User: The target is a glucuronosyltransferase from Meloidogyne enterolobii, possibly just one domain: MSRLQVSYASSFSSPSVPVKYLSEKNENKYFLEKAKVKLFVTHGGQNSFNEILKAGVPMIVIPFFGDQLFNATIAEYLGIGLSIKPGDFIEKFQEAFNKIMDKRLLIRPSSYQKNAQEIAKTIKKLIEDKLTFSLTLLKRL

The starting minibinder is: EDFKDKPKALVIEFEDGDEEEEIDEMSSKDYKKIAMMALRVALLQNKKHKNPKVRKIPKKLLKQLDKMDEEEEEEE

Folding the sequences together gives this model.
Amino acid sequence: MSRLQVSYASSFSSPSVPVKYLSEKNENKYFLEKAKVKLFVTHGGQNSFNEILKAGVPMIVIPFFGDQLFNATIAEYLGIGLSIKPGDFIEKFQEAFNKIMDKRLLIRPSSYQKNAQEIAKTIKKLIEDKLTFSLTLLKRL
Amino acid sequence: EDFKDKPKALVIEFEDGDEEEEIDEMSSKDYKKIAMMALRVALLQNKKHKNPKVRKIPKKLLKQLDKMDEEEEEEE
């Protein structure tokens, strides 16, 4: 049996459940590849959204505008996440968390987990097939 | 305030230890604390956006979050 852990690394007063952050400067690849991560919560900005897709982990999106709204729609359509408006987030987080994670099934993959893994596998294959060469050049802009 | 790096997401992960099912007893208070932290991270991610309408929305929510943090601190 495993327990869910969310770690908090700052001086901010933390809850009883640890929370961690994914940042641009962290060893993102190492952190993501250690694969104990079960859920991301993000605003859905394009960079964060892409990194979470590659990680193969479900997400809860808090979209405010523009591409965040679009990415939130994509996450729900693909069955890899749920979106909650910022103004509703605190009230609705518990229900969304339980839908994605199902506390009785934290040991076994949910449909959200399976879907997210399939999307990540597809992305990895596209990258390996050199289709991403032009996308890599675009990232340098 | 300790977010020198630009956080992209809040992360929830399993611990390495095989501790059985303690987290499925998370209280409503625990969920609320996690949600407040996640919302604060999302607001900070938007704080640098060029569109002023986006910046205005996060400001209101940050104020609301600060009030809720004060209330939770007294229930320790």

Where does it sit?

Expert: Its strand pairs with target backbone around K20–L22 and K36–V41. Its second helix covers a largely hydrophobic target surface including I62, F64, F89, I90, F93 and F97. All structures and binding outcomes here come from computation, not measurement.

User: What does E15->D + M68->E do to the binder?

Expert: It is predicted to be neutral. Loop residue 15 loses its backbone hydrogen bond to target R3 and its contact with Q5, while residue 68, in the third helix, leaves target I90. These contacts seem dispensable, and the starting design remains the current lead.

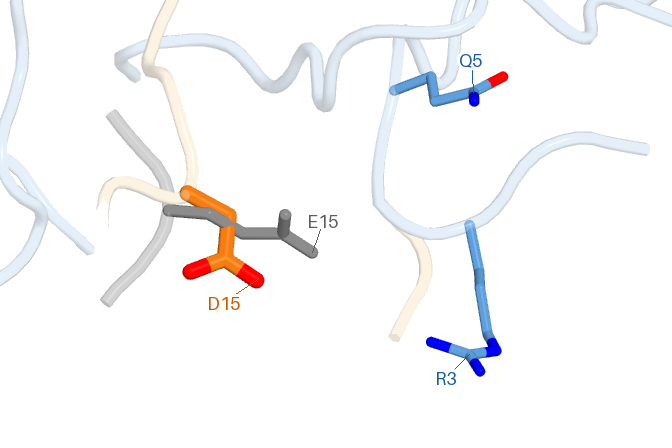
E15->D near target R3 and Q5, with the old side chain gray, the new one orange and target residues blue. The close-ups each come from a single predicted structure, whose polar contacts are dashed; the text counts only contacts that most of the models share.

User: And D5->Q + K8->L?

Expert: The ranking hardly moves, so neither is kept. The binder shifts: loop residue Q5 hydrogen-bonds to target N47 and S48, and strand residue 8 trades target L22 and S48 for backbone pairing with V41.

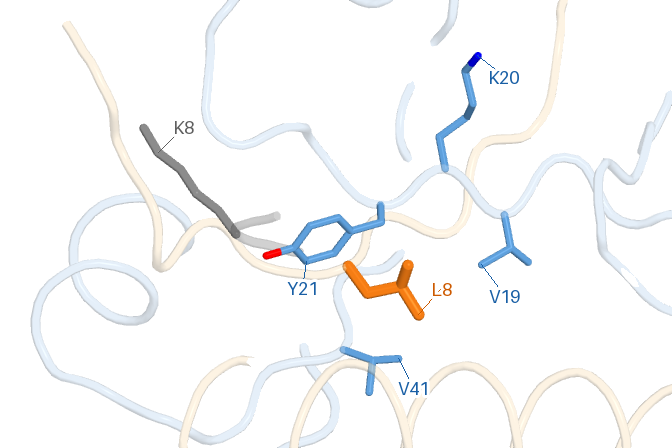
K8->L near target V19, K20, Y21 and V41, with the old binder laid onto the new pose.

User: What about K32->M + M68->W?

Expert: This ranks lower, and no reliable placement emerges. In the current lead, binder K32 grazes target I90 and M68 rests against it. Two large hydrophobic replacements might crowd that spot, but that is conjecture.

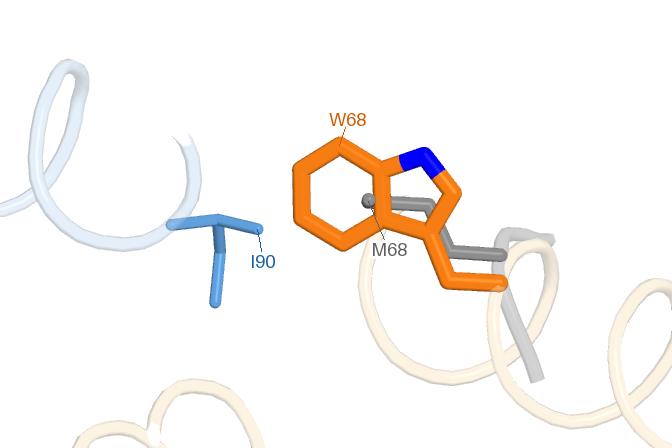
M68->W beside target I90.

User: How does V11->A fare?

Expert: It is predicted to improve binding and becomes the current lead. This strand position keeps target V37 and F40, gives up L22 and F31, and switches backbone partner from K20 to S7. Binder E13 also hydrogen-bonds to target S7. The smaller side chain plausibly lets the target's N-terminal strand lie alongside.

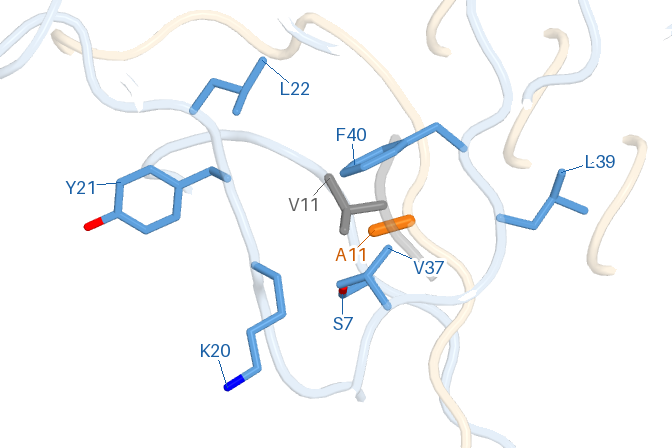
V11->A among target S7, K20, L22, V37 and F40.

User: What happens with L43->M?

Expert: The prediction is neutral, and the edit is dropped. Either hydrophobic side chain reaches from the second helix to target F64. A salt bridge appears between binder D16 and target K36, without evident benefit.

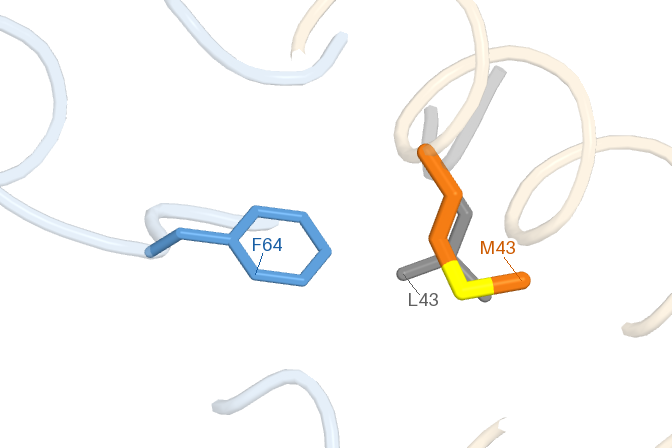
L43->M beside target F64.

User: And A11->G + A35->T?

Expert: The pair is predicted to be strongly deleterious, leaving the binder's position uncertain. Glycine removes the methyl facing target V37 and F40 and may loosen the strand. Threonine brings a branched, polar group to where helical A35 meets target F89, I90 and F93. Either could be responsible.

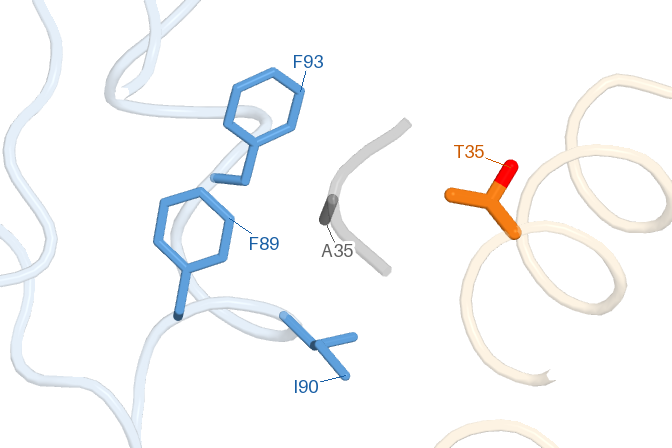
A35->T near target F89, I90 and F93, with the variant laid onto the earlier design's pose.

User: What about A9->M + L10->T in the strand?

Expert: It ranks about level, so the current lead stands. The binder shifts, and residue 9 swaps backbone pairing with target A9 for L22, its methionine reaching F31, F40 and I52. Residue 10 keeps its backbone bond to target V41 but loses V6 and Y8. Gains and losses may cancel.

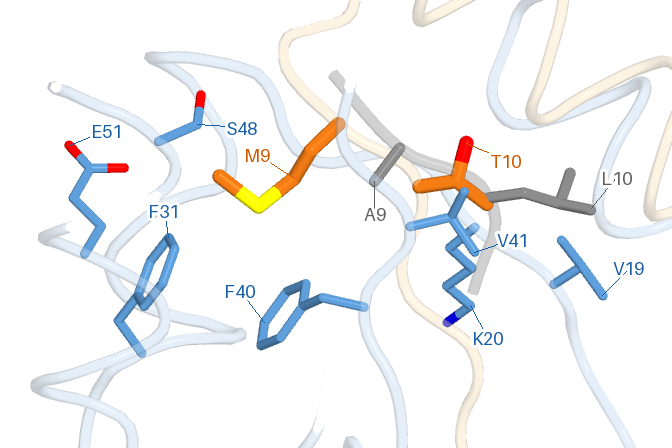
A9->M + L10->T near target V19, K20, F31, F40 and V41.

User: What does D16->N + I23->D do?

Expert: It is computed to be unfavorable. Loop residue 16 has no lasting target contact either way. In the first helix, I23 lies against target F97 and M101, and aspartate loses both. Putting a charge at that hydrophobic contact is the likelier cause.

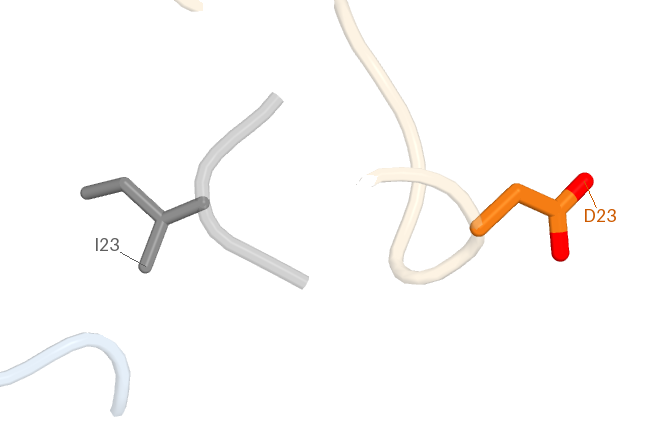
I23->D, with the old binder laid onto the new pose and no target residue near enough to draw.

User: And E15->Q + Y31->L?

Expert: This ranks worse. Binder Q15 gains contact with target R3 and Q5. In the second helix, leucine still meets target F93, Q94 and F97 but cannot make tyrosine's hydrogen bond to N98. That loss may matter, though the edits are not separated.

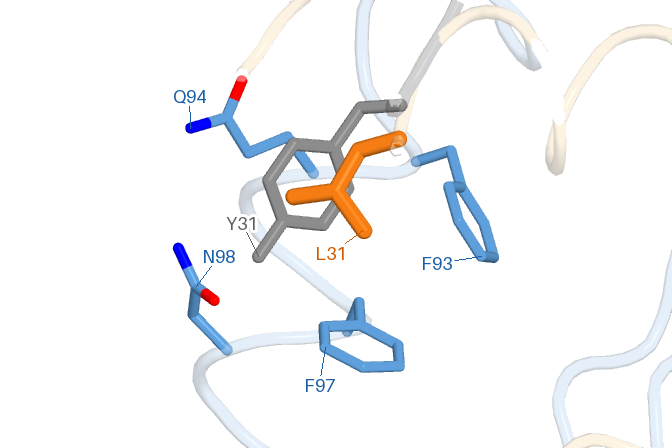
Y31->L near target F93, Q94, F97 and N98.

User: How about D5->E + K6->L?

Expert: The pair is predicted to be beneficial and joins the current lead. Both loop positions only brush target S10 before and after, so their contacts do not explain it. Elsewhere, binder I12 gains target V6, E13 hydrogen-bonds to target Q5, and M37 trades target V6 for V19.

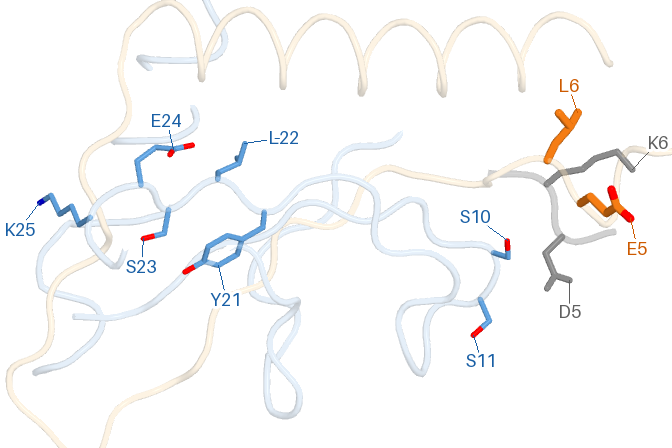
D5->E + K6->L near target S10, S11 and Y21–K25.

User: What comes of A38->G + P58->A?

Expert: It ranks higher and is carried forward. In the second helix, A38 contacts target V41 and F89, whereas glycine only skims V41 and I62. Binder L10 now packs against target V41, and the previous step's contact changes reverse. Residue 58 makes no steady target contact, but replacing proline may steady the third helix. Neither edit can be credited alone.

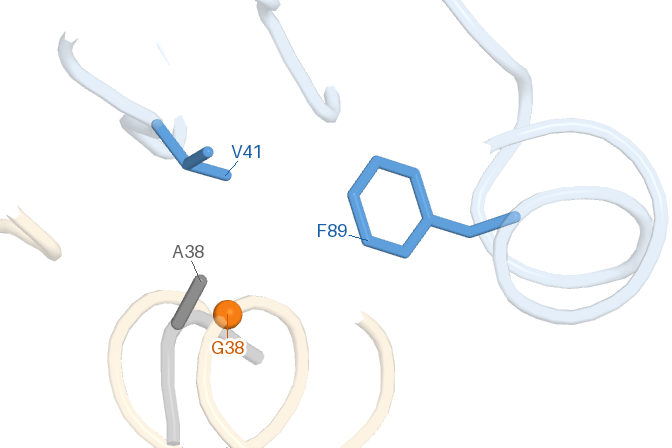
A38->G beside target V41 and F89.

User: And P7->A + V54->T?

Expert: This is predicted to impair binding greatly, and no dependable complex results. In the current lead, loop residue P7 rests on target Y8, and V54, in the third helix, on target F65. Losing proline's rigidity or adding a hydroxyl beside an aromatic ring could each contribute.

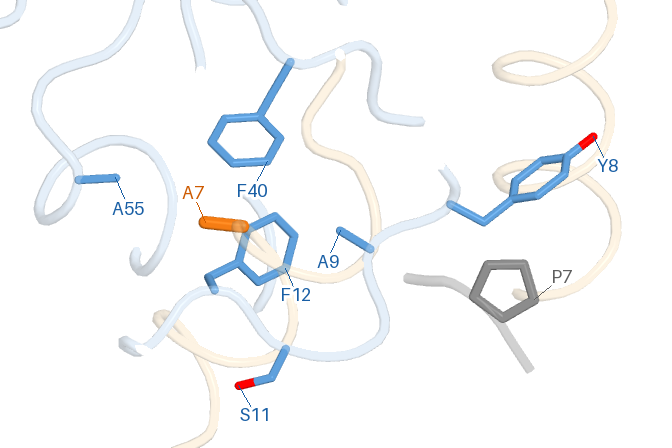
P7->A near target Y8, A9, F12 and F40, with the variant laid onto the earlier design's pose.

User: What about L10->I + A42->F?

Expert: It ranks far worse. Strand residue 10 keeps target Y8 and its backbone bond to V41 but loses packing with V6 and V41. At helical position 42, phenylalanine adds target V41, T42 and F64 to alanine's H43 and I62. The binder shifts, and its N46 loses a hydrogen bond to target Q68, suggesting the ring may be too bulky.

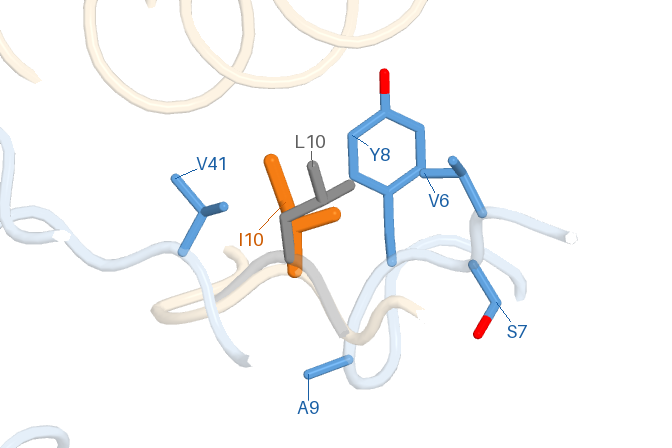
L10->I near target V6, S7, Y8, A9 and V41.

User: How does E22->V + N51->H fare?

Expert: It is computed to be favorable, giving a new current lead. Residue 22, in the first helix, moves from target R3 to L4, a suitable hydrophobic partner for valine. Binder E20 gains a salt bridge to target R104, though it also nears the like-charged D102. Loop residue 51 has no stable target contact either way, so any contribution is probably indirect.

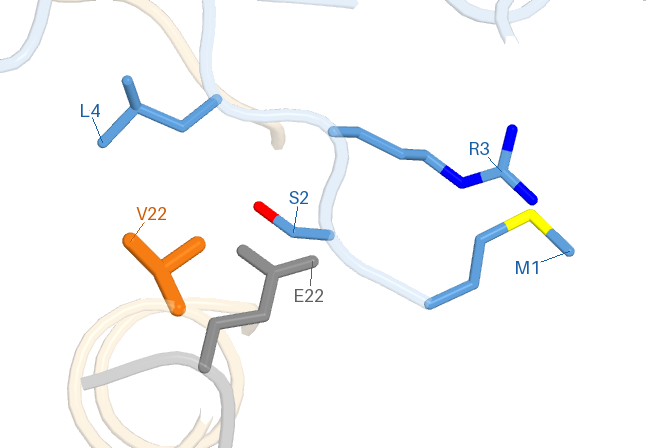
E22->V near target M1, S2, R3 and L4.

User: And K4->A + L39->Y?

Expert: No real change in binding is predicted, and neither is retained. Loop residue 4 forms no lasting target contact. In the second helix, tyrosine keeps target I62, loses I90 and adds F64, P86 and F89, while binder N46 loses target F64. A ring seems to fit without helping.

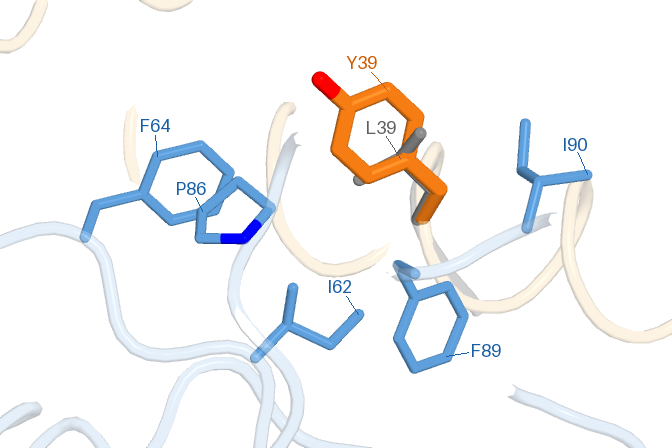
L39->Y among target I62, F64, P86, F89 and I90.

User: What does I34->L + H49->Q do?

Expert: It ranks lower. Helical residue 34 keeps target V6 and F93 and adds L4, while loop residue 49 still touches target F65. The contacts leave the decline unexplained, although glutamine lacks histidine's ring to lay against phenylalanine.

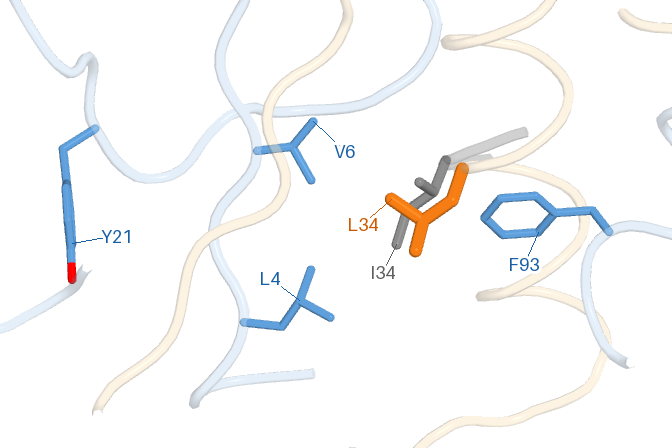
I34->L near target L4, V6, Y21 and F93.

User: And E15->D + A42->V?

Expert: The pair is predicted to be deleterious. Binder residue 15 goes from packing against target K34 to only glancing contacts. Valine at 42 adds target T42 and F64 to H43 and I62. Since E15->D appears in an earlier neutral pair and both enlargements at 42 accompany declines, crowding there is the likelier explanation.

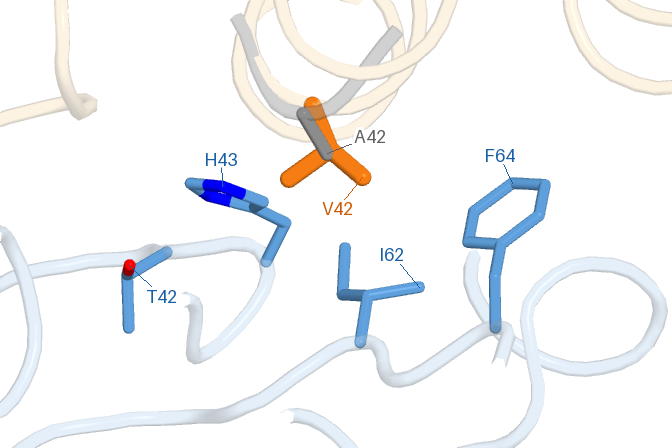
A42->V near target T42, H43, I62 and F64.

User: Which design is best overall?

Expert: The one carrying D5->E + K6->L + V11->A + E22->V + A38->G + N51->H + P58->A. It ranks far better than the start and has a confidently predicted interface.

Its sequence is: EDFKELPKALAIEFEDGDEEEVIDEMSSKDYKKIAMMGLRVALLQNKKHKHPKVRKIAKKLLKQLDKMDEEEEEEE

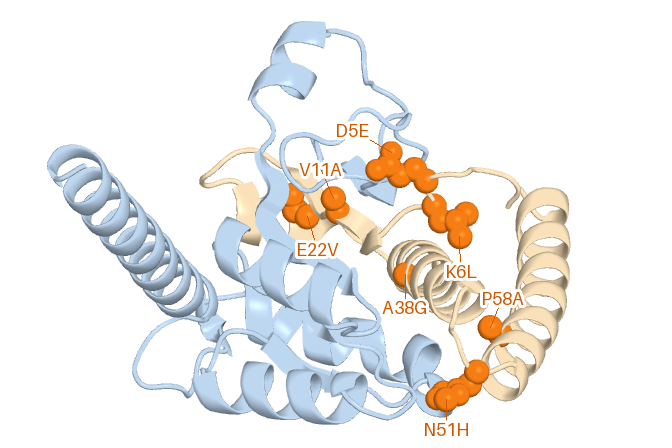
The whole final complex, with the target pale blue, the binder pale orange and side chains that differ from the start as orange spheres.

User: What does this target want from a binder?

Expert: The predictions favor a strand, binder residues 8–14, pairing with target Q5–A9 on one side and K36–V41 on the other. Alanine at 11 has the clearest support, from a single edit, with hydrophobic L10, I12 and F14 around it.

The remaining preferences rest on paired edits, so they are less certain. In the second helix, the predictions favor small residues at 35, 38 and 42, and tyrosine at 31 to reach target N98 across an aromatic patch. Positions 39 and 43, near target I62 and F64, tolerate some large hydrophobic alternatives. Hydrophobic V22 and I23 suit target L4 and M101, while acidic binder residues pair with target K36, K38 and R104.

They argue for keeping binder P7 against target Y8, and H49 and V54 against target F65. They disfavor bulk at 42, charge at 23, and glycine at 11 combined with threonine at 35. Extra contacts alone do not reliably improve predicted binding.